A nanobody against the SH3-like domain of a YgdI/YgdR-like lipoprotein

The starting design is a 119-residue nanobody that lays its CDR3 along a strand of the target, an Enterobacterales protein containing a YgdI/YgdR-like SH3-like domain. Every structure and outcome here is predicted, and no binding measurements are involved.

Target: MKKLSCLTAVVLALTLTGCASDYVINTKSGDQFFAHGEPDRDRDTGMTSYTDMNGDYHLMNTNDIAGIVKK

Starting design: QVQLVESGGGLVQAGGSLRLSCTASGRTSSLTRMAWFRQAPGKEREFLATVDLGDDETYYMDSVKGRFTISRDKGKNTVYLQMDSLKPEDTAVYYCTAIASDSLLYGYWGQGTQVTVSS

The two are predicted to dock like this:
Amino acid sequence: MKKLSCLTAVVLALTLTGCASDYVINTKSGDQFFAHGEPDRDRDTGMTSYTDMNGDYHLMNTNDIAGIVKK
Amino acid sequence: QVQLVESGGGLVQAGGSLRLSCTASGRTSSLTRMAWFRQAPGKEREFLATVDLGDDETYYMDSVKGRFTISRDKGKNTVYLQMDSLKPEDTAVYYCTAIASDSLLYGYWGQGTQVTVSS
């Protein structure tokens, strides 16, 4: 599959982040975090997870989030 | 289902003050937070401040703490941004935005109001 689809054909490690939209997470403390792909809110645990621009996984308390902007 | 209209922008000299207003209309009972962003020419949209509509708690970016104050008038569905000690680098289009109920995303945006700070 060599289409411009961001789904299955680009799930390979080298191109995965190139198809995801970027998001900015703004915190109540005034910090910003940059996510590659939509942050994932877990309502059961009260946590939100995201992958940063380097591909590293992060987990944060949803209560610390002021809001999220899709770039 | 929600419309946001900003007002109060204009031309002001450095060191001056402006008060921006954002009035929400439509299905406003679903809104949980309102916030101000700005966008200077050639730059990305910048978060400034937010107010939680449930408990009136406010949060600010460090770049504007002490100079900008977000507040609200519950009776008028209006949020304000008081901007003091304005600098030329505060020149931008200022946007009001809101988050509804189950979301973390800013899903409603106003048209923006221009603020120009001359030196």

Numbering is sequential along each chain, with no antibody scheme. The binder's Leu104 and Tyr106 form backbone hydrogen bonds with the target's Ile68, and Leu105 rests against it. In the framework, Phe37 meets the target's Val69, Phe47 meets its Asn26, and Glu44 forms a salt bridge with its Lys71. All changes are to the binder.

What does Leu105Asn do, where the leucine touches the target's Tyr23 and Ile68? Predicted affinity is lower. Asparagine keeps Ile68 and hydrogen-bonds to the target's Glu38, but loses Tyr23, while the binder's Arg33 loses a hydrogen bond to the target's Ile65 backbone. The new polar bond probably cannot replace the hydrophobic contact.

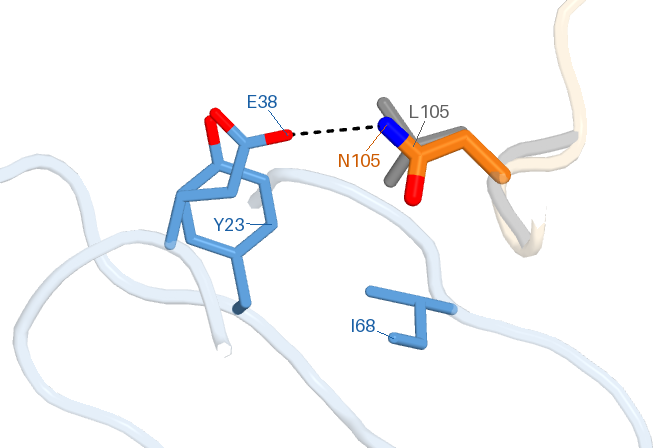
Leu105Asn beside the target's Tyr23, Glu38 and Ile68, with the old side chain gray, the new one orange and target residues blue. The close-ups each come from a single predicted structure, whose polar contacts are dashed; only those that persist from model to model count as bonds in the text.

How does Leu105Ile fare against the same neighbors? It comes out ahead in the prediction and becomes the best design so far. Isoleucine lies against the target's Glu38 and Ile68. It stays hydrophobic but branches closer to the backbone, which may suit strand-like pairing.

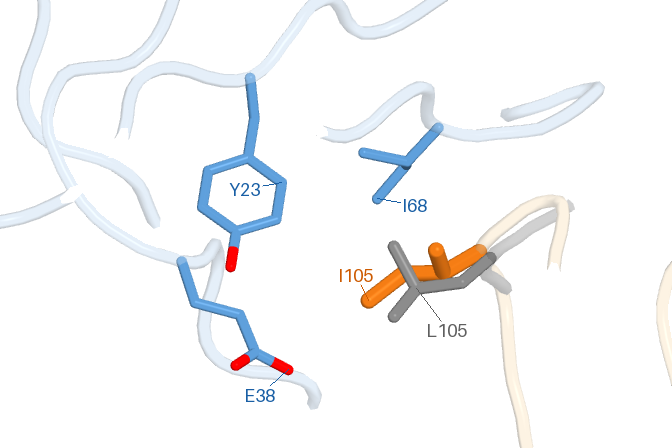
Leu105Ile with the target's Tyr23, Glu38 and Ile68.

What happens when Arg33Val, Ile105Arg and Tyr106Phe come together? In CDR1, Arg33 hydrogen-bonds to the target's Ile65 and Ala66 backbone near its Lys28. Ile105 touches the target's Glu38 and Ile68, and Tyr106 covers its Gly67 to Val69. Predicted affinity is about level, and the changes are dropped. Val33 only grazes Ala66, Arg105 keeps Ile68 but nears the target's positive Lys70, and Phe106 keeps Gly67 and the backbone bond. Gains and losses may be cancelling.

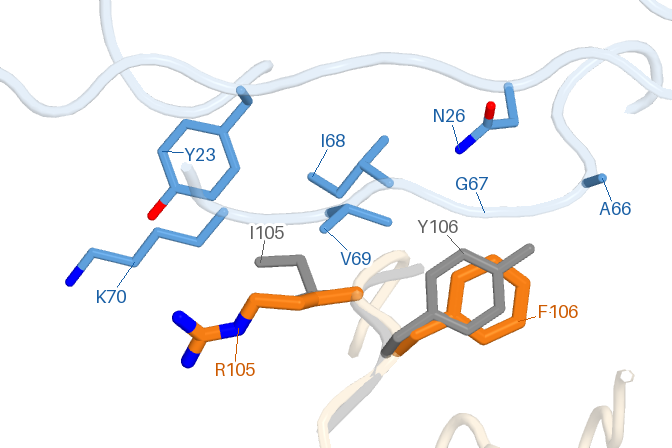
Tyr106Phe and Ile105Arg with target residues including Gly67, Ile68 and Lys70.

What follows from Ile99Gly, at a CDR3 residue that just brushes the target's Ala66 and Gly67? Predicted affinity is far lower, and no reliable binding arrangement emerges. The isoleucine may brace the loop, which glycine would loosen.

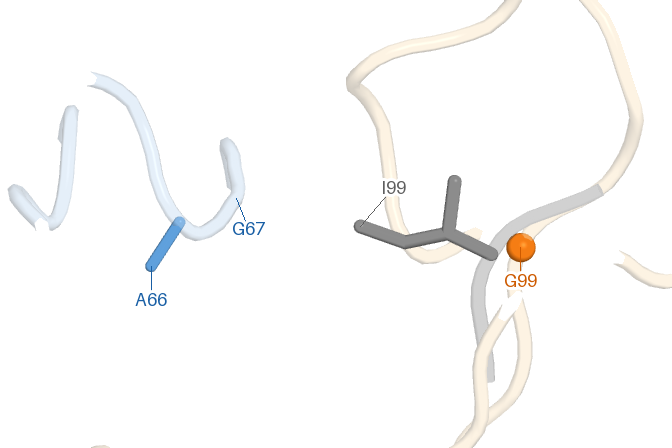
Ile99Gly with the target's Ala66 and Gly67.

What about Tyr106Phe alone, removing the hydroxyl from the ring over the target's Gly67, Ile68 and Val69? Predicted affinity is higher, and the change is carried forward. Phenylalanine retains Gly67 and the backbone bond to Ile68. With nothing added, the contacts do not explain the gain.

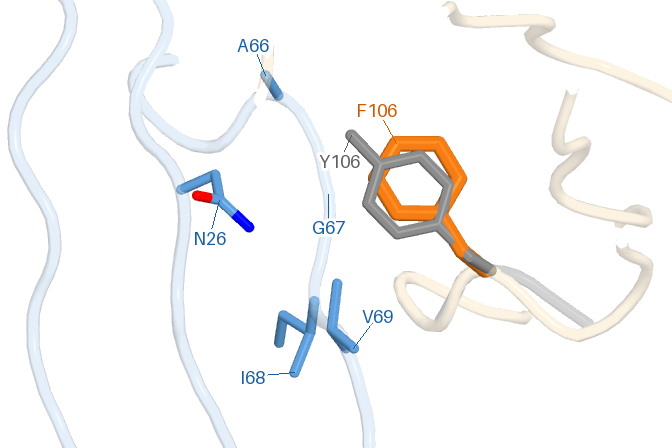
Tyr106Phe with the target's Asn26 and Ala66 to Val69.

Where does Arg33Asn lead, given that the arginine bonds to the target's backbone and touches its Ala66 near Lys28? The prediction is roughly unchanged, so arginine stays. Asparagine makes no lasting target contact. Relief from the like charge of Lys28 may offset the lost bonds.

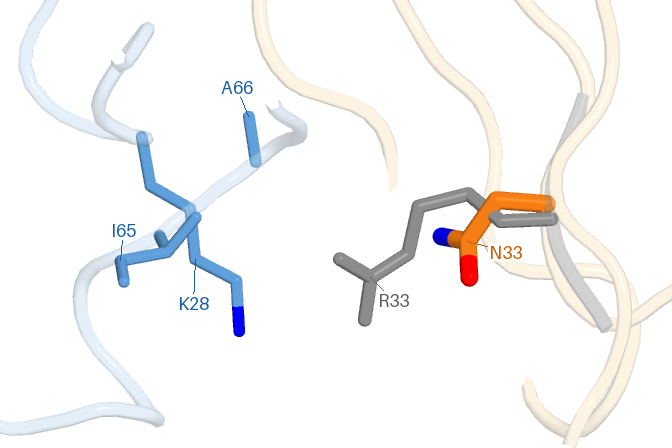
Arg33Asn with the target's Lys28, Ile65 and Ala66.

How do Ser103Val, Leu104Asp and Phe106Tyr work together? Ser103 skims the target's Arg41, Leu104 nestles among its Arg41, Thr62 and Ile68, and Phe106 covers its Gly67. The variant comes out far behind in the prediction, without a dependable placement. Burying aspartate against Ile68 could be costly, but no change is isolated.

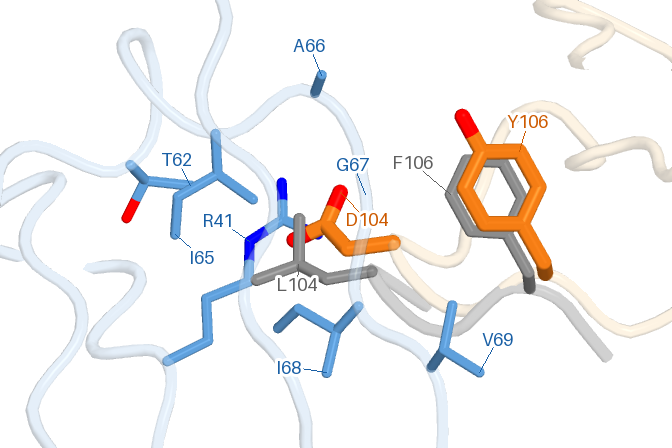
Leu104Asp and Phe106Tyr with target residues including Arg41, Thr62 and Ile68.

What does Asp102Leu do to a residue that holds the target's Arg43 by a salt bridge and a backbone hydrogen bond? Predicted affinity hardly moves, and aspartate is kept. Leucine preserves the backbone bond, which suggests the salt bridge adds little.

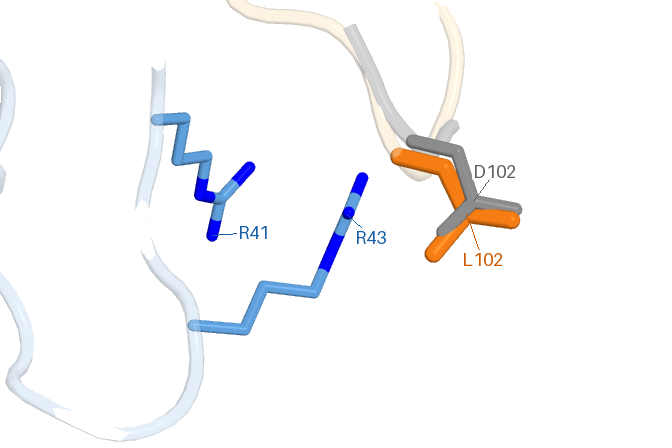
Asp102Leu with the target's Arg41 and Arg43.

What comes of Tyr59Met, Leu104Met and Phe106Tyr? Tyr59 in CDR2 leans on the target's Lys28, Leu104 meets its Arg41, Thr62 and Ile68, and Phe106 meets its Gly67. The combination comes out ahead in the prediction and is now the best design so far. Met59 keeps Lys28, Met104 trades Thr62 for the target's Thr48, and Tyr106 hydrogen-bonds to the Ala66 backbone, while the binder's Arg33 loses its bond to Ile65. Flexible methionine may fit these surfaces more closely, though neither is tested alone.

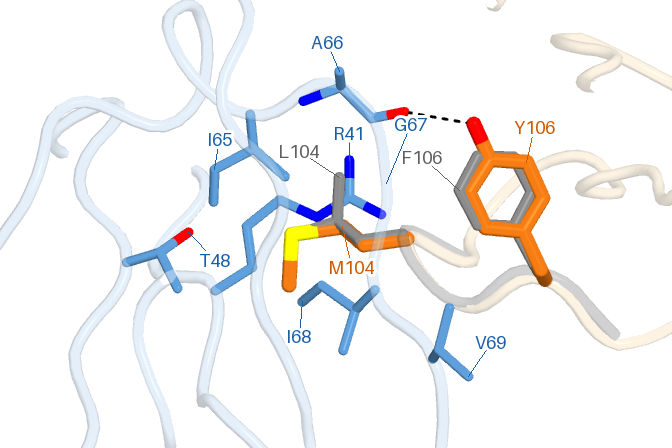
Leu104Met and Phe106Tyr with target residues including Arg41, Thr48, Ala66 and Ile68.

How does CDR3 respond to Asp102Arg, Ser103Thr and Ile105Pro? Asp102 pairs with the target's Arg43, Ser103 grazes its Arg41, and Ile105 now touches its Tyr23, Glu38 and Ile68. Predicted affinity is much lower, and the binder's position is uncertain. Arginine could repel Arg43 and proline could distort the backbone pairing, but their effects cannot be separated.

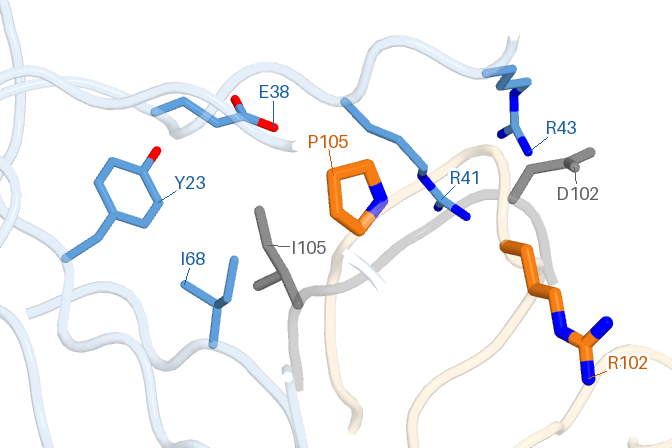
Ile105Pro and Asp102Arg laid onto the earlier design's pose, with the target's Tyr23, Glu38, Arg41, Arg43 and Ile68.

What is the effect of Arg33Asp, reversing a charge that sits on the target's Ala66 near its Lys28? It comes out behind in the prediction. Aspartate finds no steady partner, and the binder's Tyr106 exchanges its Ala66 hydrogen bond for contact with Ile68 and Val69. Since asparagine was tolerated earlier, an unpaired negative charge may be the cost.

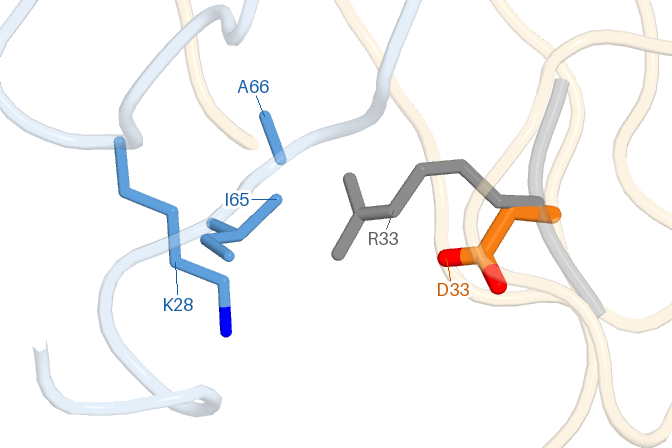
Arg33Asp with the target's Lys28, Ile65 and Ala66.

What about Ile105Lys, amid the target's Tyr23, Glu38 and Ile68? Predicted affinity is far lower, with no trustworthy arrangement of the complex. Lost hydrophobic fit and repulsion from the target's Lys70 may contribute, although arginine was tolerated here alongside other changes.

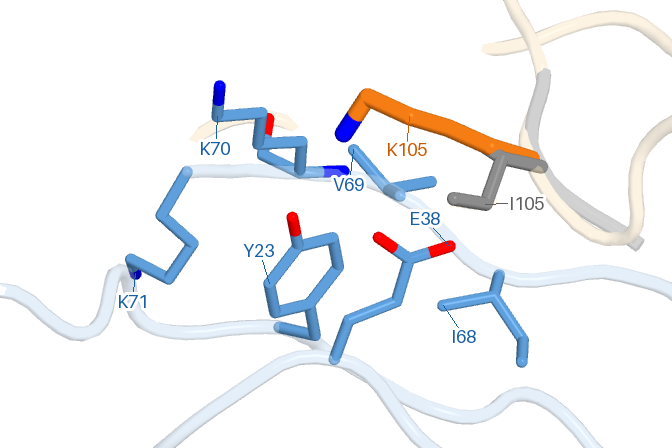
Ile105Lys laid onto the earlier design's pose, with the target's Tyr23, Glu38 and Ile68 to Lys71.

How does Thr50Leu fare, at a CDR2 residue in faint contact with the target's Ala66? It comes out well behind in the prediction. Leucine presses on Ala66 and the binder's Arg33 regains its Ile65 bond, so the contacts leave the loss unexplained.

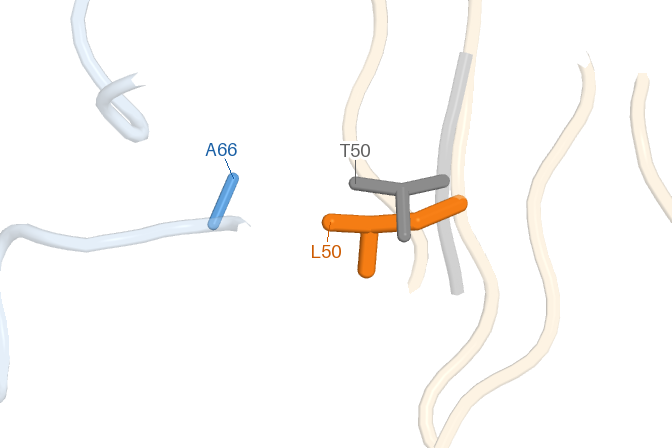
Thr50Leu with the target's Ala66.

What do Glu57Gln, Ser103His and Tyr106Phe do together? Glu57 in CDR2 forms a salt bridge with the target's Lys28, Ser103 brushes its Arg41, and Tyr106 hydrogen-bonds to its Ala66. Predicted affinity is much lower. Gln57 and His103 make no lasting target contact, and Phe106 trades the Ala66 bond for contact with Val69. The lost polar bonds may matter, but no single change can be blamed.

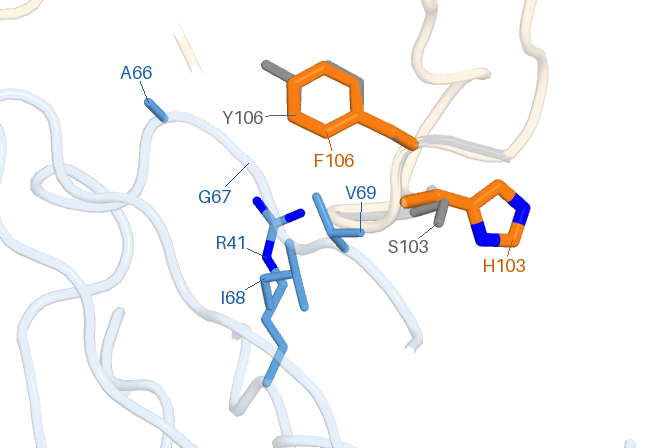
Tyr106Phe and Ser103His with the target's Arg41 and Ala66 to Val69.

What does Ser103Tyr do alone, where serine skims the target's Arg41? The variant falls far behind in the prediction. Tyrosine still only grazes Arg41. Every trial that enlarges this residue fares poorly, so the loop may need a small side chain here.

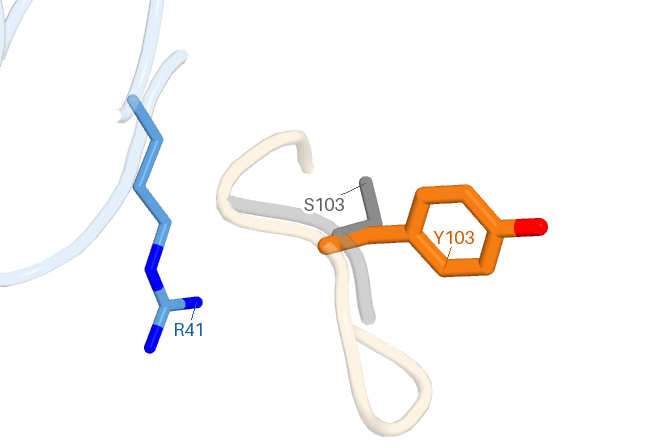
Ser103Tyr with the target's Arg41.

What follows when Arg33Gly removes the side chain lying on the target's Ala66 near its Lys28? Predicted affinity is far lower. Glycine has no steady target contact, and the binder also loses its Asp102 salt bridge, Tyr106 bond to Ala66 and Trp109 contact with Val69, despite new contacts from Met59 and Tyr106. Having some side chain here may help hold the neighboring loops in place.

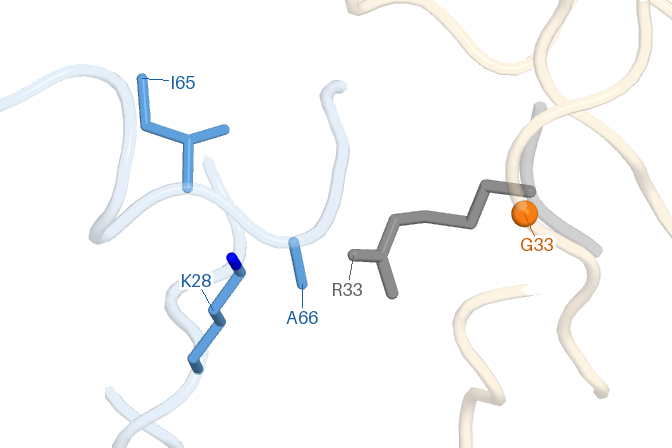
Arg33Gly with the target's Lys28, Ile65 and Ala66.

And what does Thr50Ala do at that light contact with the target's Ala66? It comes out far behind in the prediction. Alanine loses touch with the target, the binder's Arg33 leaves Ala66, and its Met104 leaves Thr48. New framework contacts with the target's Asn26, Gln32 and Phe34 suggest a shifted binder. With both larger and smaller replacements costly, threonine may help position the interface.

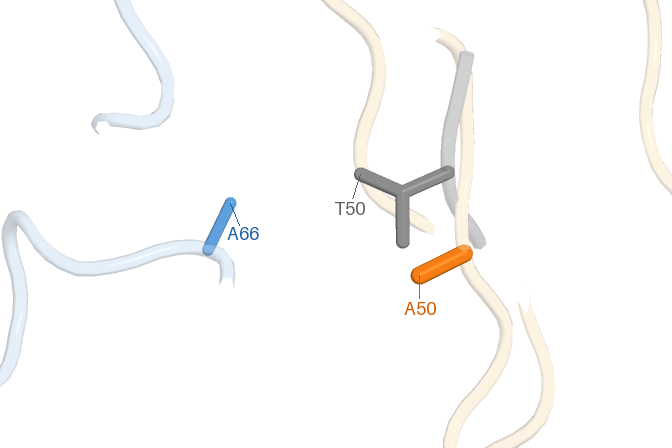
Thr50Ala with the target's Ala66.

The best design overall carries Tyr59Met, Leu104Met and Leu105Ile, with tyrosine back at 106. Its predicted affinity is far higher than that of the start, and its interface is modelled with confidence.

Final design: QVQLVESGGGLVQAGGSLRLSCTASGRTSSLTRMAWFRQAPGKEREFLATVDLGDDETMYMDSVKGRFTISRDKGKNTVYLQMDSLKPEDTAVYYCTAIASDSMIYGYWGQGTQVTVSS

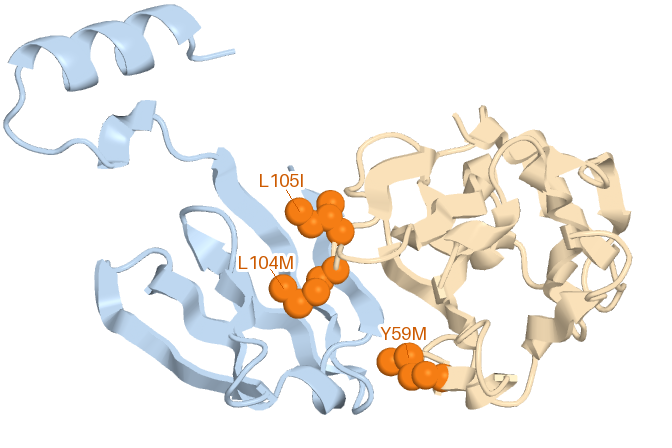
The final complex, with the target pale blue, the binder pale orange and side chains that differ from the start as orange spheres.

The predictions favor a CDR3 that pairs with the target's Ile68 backbone through binder positions 104 and 106. They favor hydrophobic side chains there, with methionine at 104 reaching the target's Arg41 and Thr48, isoleucine at 105 by its Tyr23 and Glu38, and an aromatic ring at 106 over its Gly67. The best design also meets the target's Lys28 with Glu57 and Met59, and its Val69 with Phe37 and Trp109, though these roles are not tested singly.

The predictions also favor keeping the binder's Ile99, Thr50 and small Ser103, however slight their contacts. Position 102 tolerates losing its charge, and 33 accepts asparagine. The changes to avoid are glycine at 33 or 99, aspartate at 33, leucine or alanine at 50, bulk at 103, and asparagine or lysine at 105.